# Binder variants against a Bacillales 1-acyl-sn-glycerol-3-phosphate acyltransferase

The target is 1-acyl-sn-glycerol-3-phosphate acyltransferase from Bacillales.

Target sequence: MLRTLYGFMIMWGYLFVSIPTLVRLKKLPSSMSVAERDEIVHKMPKHWAMKVVKSTGAKVEVNGLEHLPKGPVLFVSNHQGNFDIPLLMAHIPKPLGFISKIEVKKLPIISSWMELLPCVFMDRKDRRQAVKSIQVGADLLKAGHSLVIFPEGTRSKGGPISEFKTGSFKLATKSSVPIVPITIDGSYKLFEEKGNRFYPGNVTITVNKPIQSEDYEQISVKELSELVQNKIQENLK

Starting minibinder sequence: SEEARIVRALYEYLAAMFEIGIREAKASDEEDGEEDERLVREALDEYFRRFAALFLIVLREALRKRRERQ

In silico complex, binder last:
């Protein structure tokens, strides 16, 4: 209980610290390169994510960072809990945007930062909007941004991986970027396992070998989905 | 009222954190104009109003449940 209160105060307190920077970064010139812009924009969100993760008392092990390619990639990750996003932001040494559910737009400050990263907001209940969101995401990847998607569509919270939604993989096939599978194991222990309370736990993040476009273009989207899910499953305990 | 006291304490905390952000931004950047400073403070007011609206929904439900247990 005290850890949870402290964690929420750290989370929201630091978001308010970020407001002056957020307002100024909205003015960055459109002529700035994607790489230069992402370096500047992601600095404070990464710092926020580190503070949020630290407030849980988590011990985080990261494996496979040598697999990260240069340039834009689509990260495909299983989804165990709410801390998956700050865990990835804090521990993957690359600016990351996210494909996020549209309901996050209601959160003050957070949604404004997500627009700058940039993130893509998806309404899975509106098929036309969801299809447009995939195209927006593909365009961001082609422009040089990296993105994370959680193709399960829901958090597992310690249960088995749900079947991946194959439409998610159109982000890769429309942009031709490498796919980097990520396994997150133990994140649900930080919050969901103990009744939505901040709690310490061991978390492992595994960065798997990338799948290049010349390889994944030779198989169906369904086969690609199964391949990626199997790679992620291999690192779950 | 208990609700008003909680909201006031929360505002004081968040405003203090915002002022830390102002100091950190000034230490790392060249001096801004009065219009930029006004825009930043208008953003604070708007973000706090939105945050407080969400927080009040949660707070009012918690207080209602506490009264029901009595």

All structures and binding effects described here are computed predictions, not measurements.

## L39E

Leu39, on the binder's second helix, only grazes target Lys27. With L39E in place, predicted binding rises. Glu39 forms a salt bridge with Lys27 and rests against target Val23, so the gain probably comes from giving the lysine an oppositely charged partner. This variant becomes the parent sequence.

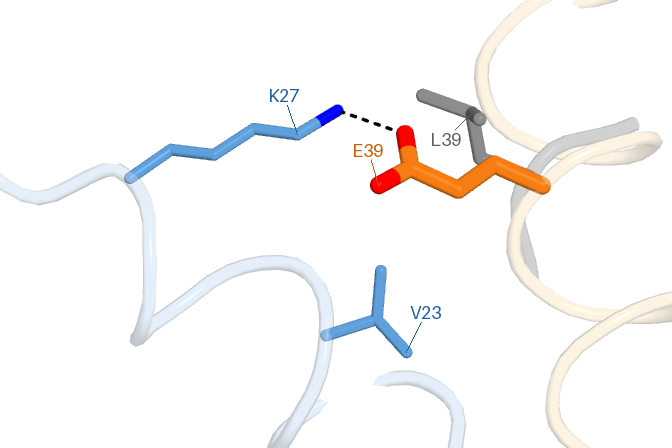
L39E beside target Val23 and Lys27, with the old side chain gray, the new one orange and target residues blue. Here and below, any dashes link polar atoms that lie close in one sampled model; the discussion ignores those that don't recur across predictions.

## Y47I

Tyr47, on the binder's second helix, lies against target Ile19, Leu22, Pro108 and Ile109 and hydrogen-bonds to Lys26 and Ser112. The Y47I change badly hurts predicted binding. The variant cannot be placed reliably on the target, probably because isoleucine has neither the ring's reach nor a hydroxyl for the polar partners. The parent sequence keeps Tyr47.

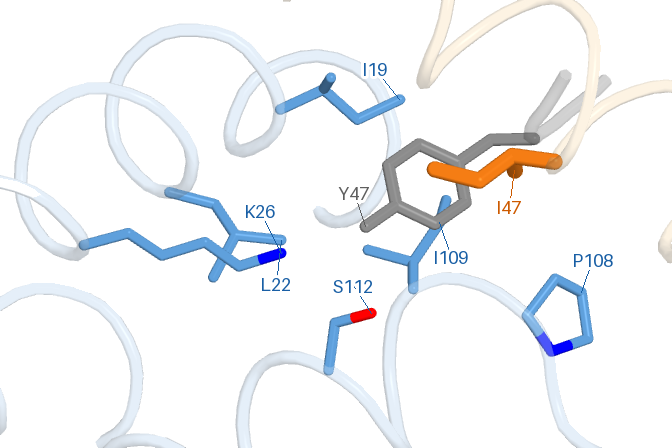
Y47I among target Ile19, Leu22, Lys26, Pro108, Ile109 and Ser112.

## G21K

Gly21, on the binder's first helix, makes faint contact with target Val17 and Pro20. The expected effect of G21K is that binding gets much weaker. No dependable bound structure emerges. The helix may pass too close to this nonpolar surface to accommodate a long, charged side chain. Gly21 stays.

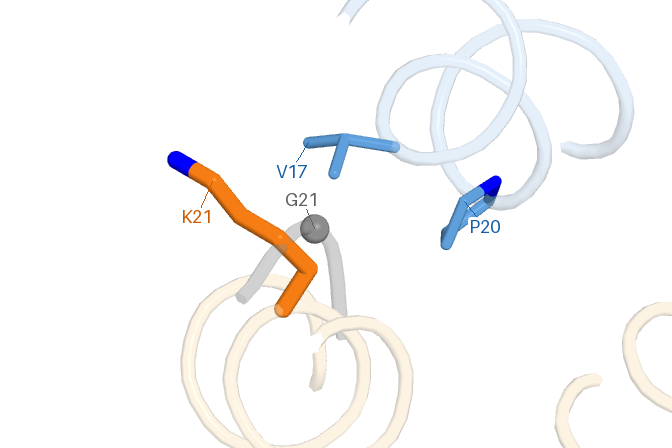
G21K beside target Val17 and Pro20.

## I22T

Ile22, on the binder's first helix, rests on target Pro20. With I22T in place, modelled binding stays about level. Thr22 only brushes the proline, while binder Leu54 picks up a contact with target Leu107. Either the two shifts offset each other or the original packing contributes little. The change is not carried forward.

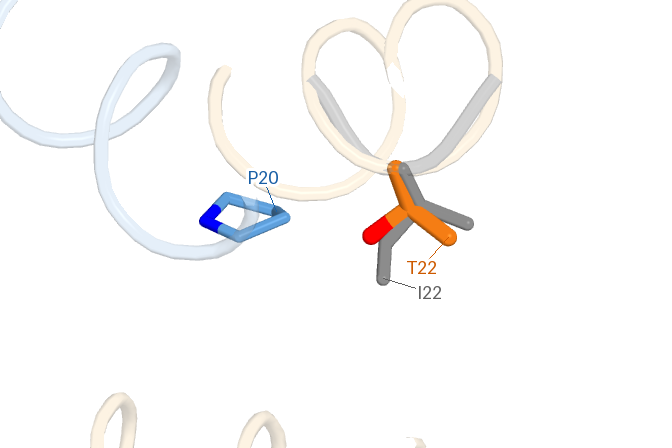
I22T beside target Pro20.

## F51M

Phe51, on the binder's second helix, sits against target Trp12 and Phe16. The F51M change is predicted to hurt binding severely. The resulting complex is too uncertain to show what Met51 touches. A flexible methionine, although hydrophobic, is plausibly a poor substitute for a flat ring among aromatic neighbours. Phe51 is retained.

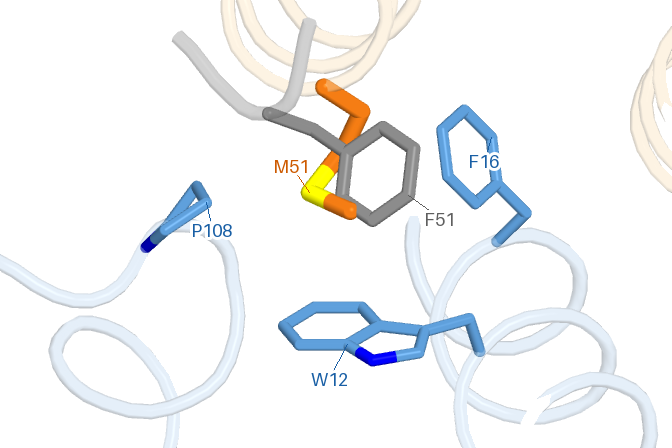
F51M near target Trp12, Phe16 and Pro108.

## R50K

Arg50, on the binder's second helix, leans on Pro108 in a target loop. The expected effect of R50K is that binding gets neither stronger nor weaker. Lys50 makes the same contact, which suggests that arginine's guanidinium group has no special role here. The parent sequence keeps Arg50.

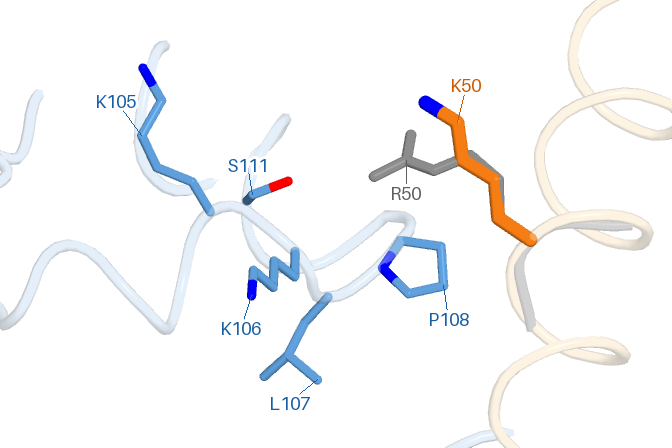
R50K beside target Lys105, Lys106, Leu107, Pro108 and Ser111.

## E39I

Binder Glu39 touches target Val23 and pairs with the charge of Lys27. With E39I in place, predicted binding falls sharply. No trustworthy binding arrangement is found. Isoleucine, like the original leucine, cannot form the salt bridge, and its branching near the backbone may also suit the helix less well. Glu39 stays.

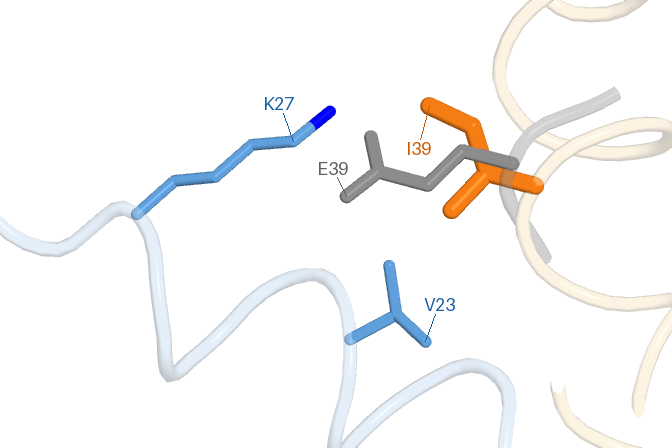
E39I beside target Val23 and Lys27.

## R50P

This variant puts proline in place of binder Arg50, which contacts target Pro108. The R50P change is roughly neutral for computed binding. Pro50 still meets Pro108, and binder Leu54 now touches it too. Proline usually strains a helix, and the contacts do not explain why no penalty appears. The parent sequence is unchanged.

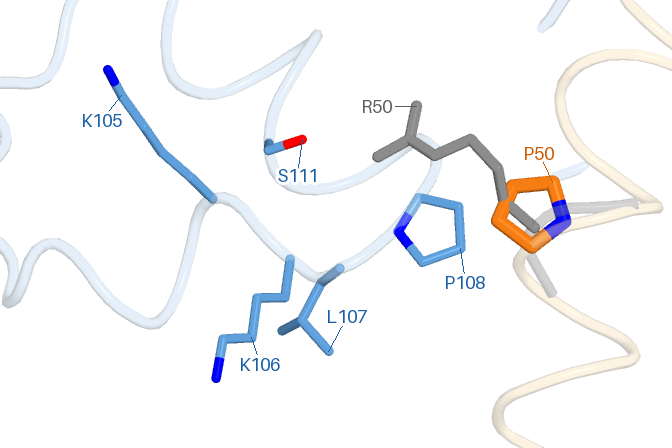
R50P beside target Lys105, Lys106, Leu107, Pro108 and Ser111.

## L14W

Leu14, on the binder's first helix, nestles against target Trp12 and Phe16. The predicted effect of L14W is that binding gets far weaker. Trp14 keeps both partners and also reaches target Gly13, so lost contacts are not the explanation. The bulky indole may crowd a closely fitted part of the interface. Leu14 is kept.

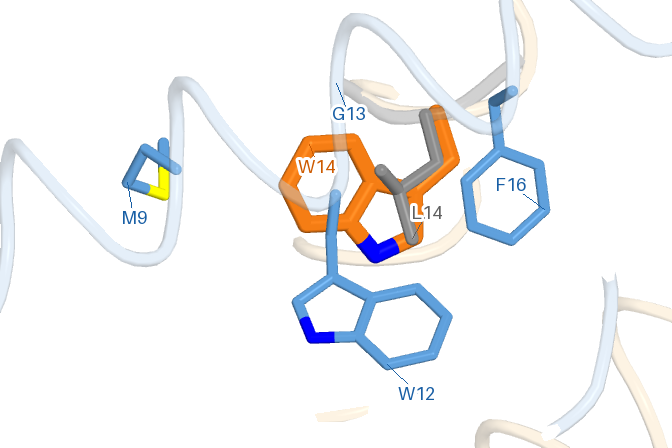
L14W among target Met9, Trp12, Gly13 and Phe16.

## L14V

Here valine replaces binder Leu14 next to target Trp12 and Phe16. With L14V in place, predicted binding holds roughly steady. Val14 touches Phe16 but no longer reaches Trp12. Taken with the tryptophan variant, this suggests that the position tolerates a little empty space better than extra bulk. The parent sequence retains Leu14.

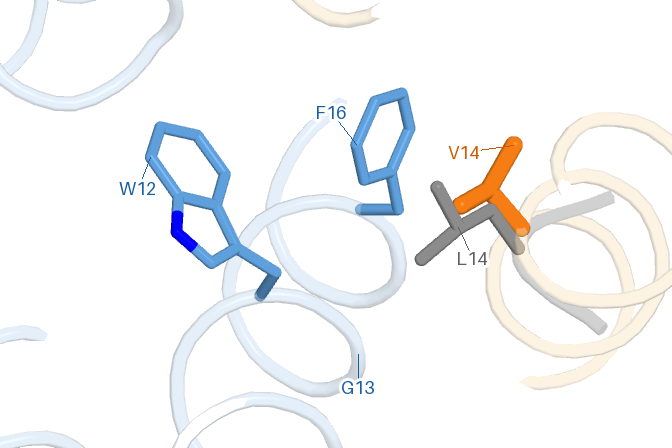
L14V near target Trp12, Gly13 and Phe16.

## R50W

Tryptophan takes the place of binder Arg50, whose partner is target Pro108. The R50W change greatly hurts modelled binding. Trp50 spreads over target Lys106, Leu107 and Pro108 and hydrogen-bonds to the Lys106 backbone, while binder Phe51 gains contact with Pro108. These added contacts do not account for the loss. Since lysine and proline are tolerated, the large rigid ring is a likelier cause than the missing charge. Arg50 stays.

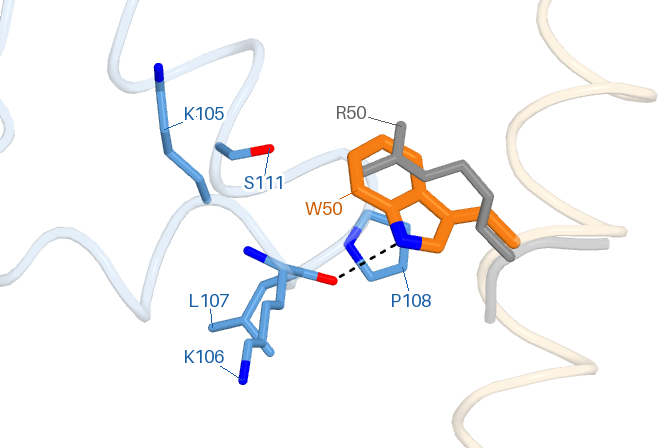
R50W beside target Lys105, Lys106, Leu107, Pro108 and Ser111.

## Y13N

Tyr13, on the binder's first helix, covers target Met9 and Gly13 and hydrogen-bonds to the Met9 backbone. Y13N is expected to make binding much weaker. The variant's position on the target is uncertain. A glycine leaves a shallow hollow on a helix, and asparagine is probably too short and polar to fill it as the ring does. Tyr13 is retained.

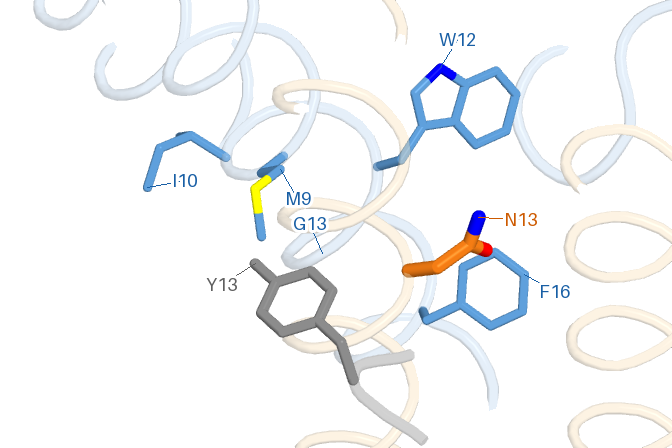
Y13N, overlaid on the parent sequence's pose, near target Met9, Ile10, Trp12, Gly13 and Phe16.

## L44F

Leu44, on the binder's second helix, contacts target Phe16. With L44F in place, computed binding rises. Phe44 keeps that contact and extends to target Ile19. The larger ring probably fills this hydrophobic patch more completely while giving Phe16 an aromatic partner. The parent sequence now carries L39E and L44F.

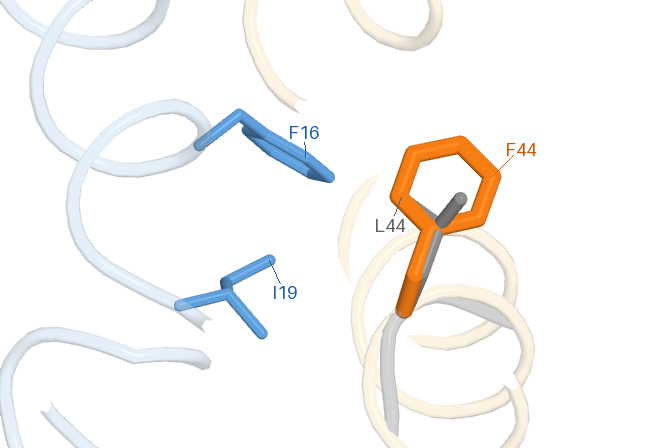
L44F beside target Phe16 and Ile19.

## F51N

In this parent sequence, binder Phe51 touches target Phe8 as well as Trp12 and Phe16. The F51N change hurts predicted binding. Asn51 contacts target Trp12, Phe16 and Pro108, but not Phe8, which also loses its contact with binder Phe55. Binder Tyr47 gives up its hydrogen bond to target Lys26 and meets Phe16, and binder Met17 reaches target Tyr14.

As with methionine, removing the ring seems to unsettle the fit. The loss is smaller here, but the parent sequences differ, so the two replacements cannot be ranked directly. Phe51 stays.

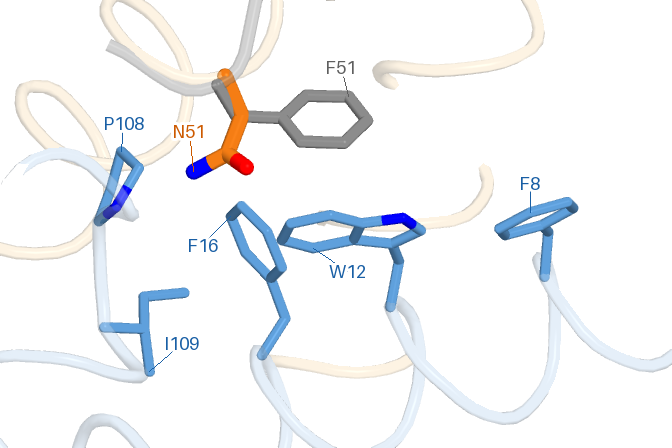
F51N among target Phe8, Trp12, Phe16, Pro108 and Ile109.

## E31V and F48W

Glu31, in the binder's loop, has no lasting contact with the target, while Phe48 on the second helix lies against target Phe16. The expected effect of E31V with F48W is that binding gets stronger. Val31 only skims target Pro20, and Trp48 has just a light touch on Phe16. Elsewhere, binder Ala25 settles onto Pro20 and binder Glu30 hydrogen-bonds to target Thr21.

The benefit may therefore be indirect, arising from how the loop and the end of the first helix sit. Neither change can be credited alone, and both enter the parent sequence.

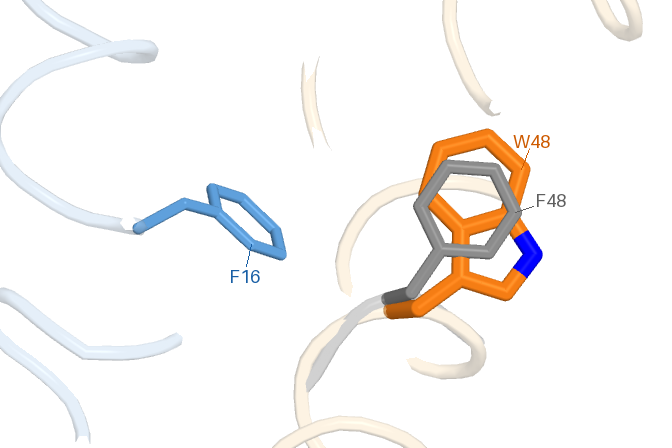
F48W beside target Phe16.

## E24M and E30D

Glu24, on the binder's first helix, grazes target Val17, and Glu30 in the binder's loop touches target Thr21 and Arg24, hydrogen-bonding to the threonine. With E24M and E30D in place, predicted binding stays about level. Met24 remains at the edge of Val17, while Asp30 trades Thr21 for a salt bridge with Arg24. Binder Ile22 and Ala25 lose their packing against target Pro20, so gains and losses may cancel. Neither change is kept.

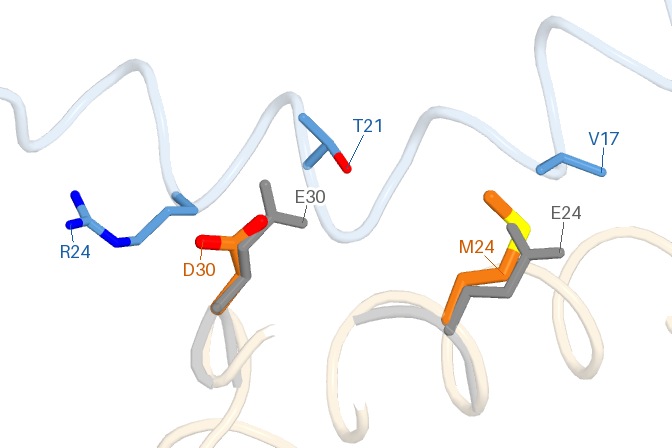
E24M and E30D near target Val17, Thr21 and Arg24.

## E12I and M17Q

On the binder's first helix, Glu12 has no consistent target partner, and Met17 lies across target Gly13 and Val17. Together, the E12I and M17Q changes are about neutral for modelled binding. Ile12 also finds no stable contact, and Gln17 keeps Gly13 but loses Val17. That contact may be dispensable, though the paired changes could mask each other. The parent sequence is unchanged.

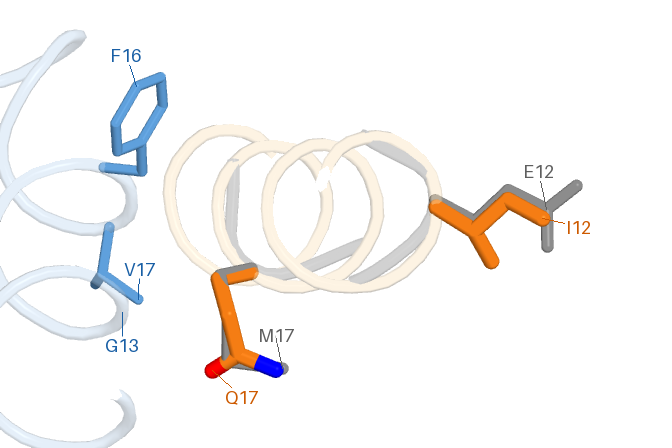
E12I and M17Q, shown with target Gly13, Phe16 and Val17.

## I22M

Binder Ile22 sits on target Pro20 in this parent sequence too. I22M is predicted to leave binding neither clearly stronger nor weaker. Met22 makes only marginal contact with the proline, as threonine does, which suggests that close packing from this position matters little. Ile22 stays.

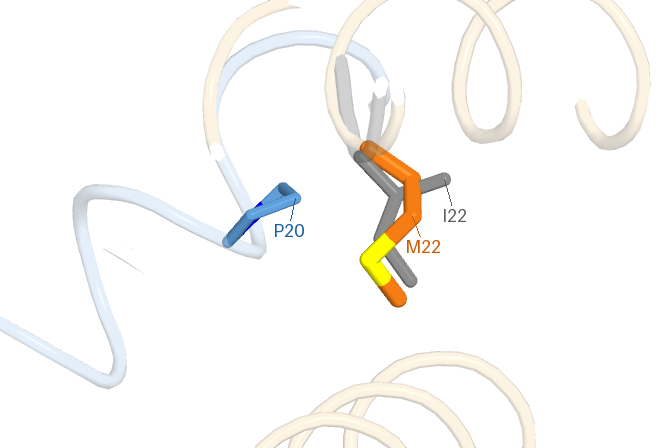
I22M beside target Pro20.

## The design with E31V, L39E, L44F and F48W

The best design of the series carries E31V, L39E, L44F and F48W. Its predicted binding is far better than that of the starting sequence, and its interface is modelled with confidence.

Final sequence: SEEARIVRALYEYLAAMFEIGIREAKASDEVDGEEDEREVREAFDEYWRRFAALFLIVLREALRKRRERQ

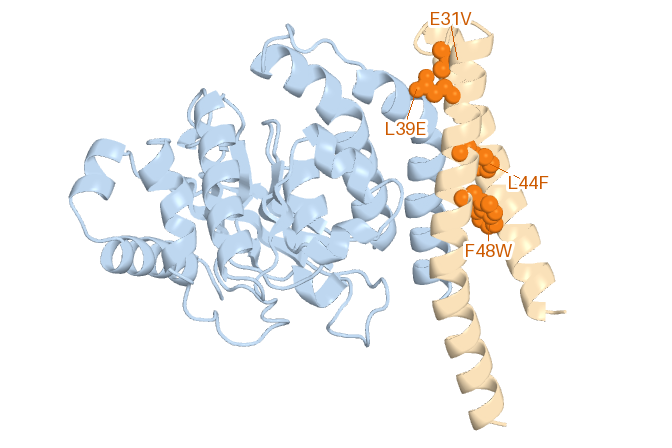
The whole complex, with the target pale blue, the binder pale orange and the E31V, L39E, L44F and F48W side chains as orange spheres.

## What this target wants from a binder

The predictions favor a hydrophobic, ring-rich binder face along the target's helical surface from Phe8 to Val23. Binder Tyr13 covers target Met9 and Gly13, and binder Phe51 meets target Phe8, Trp12 and Phe16. Binder Tyr47 spans from target Ile19 and Leu22 to the loop at Pro108 and Ile109. Both tyrosines also form hydrogen bonds, and every nonaromatic replacement tried at these positions lowers predicted binding. Phenylalanine is likewise preferred to leucine at binder position 44, opposite target Phe16 and Ile19.

At the edge of this surface, the predictions favor glutamate at binder position 39, paired with target Lys27. They also favor binder Val31 and Trp48 together, although their separate contributions are unknown. There is latitude elsewhere in the binder: position 14 accepts valine, position 22 threonine or methionine, and position 50 lysine or proline, all without a clear gain.

The predictions argue against a hydrophobic replacement for binder Glu39, a long charged side chain in place of Gly21, and tryptophan at position 14 or 50. Both of those tryptophans touch more of the target yet are predicted to bind far more weakly, so added contact alone is a poor reason to enlarge a side chain.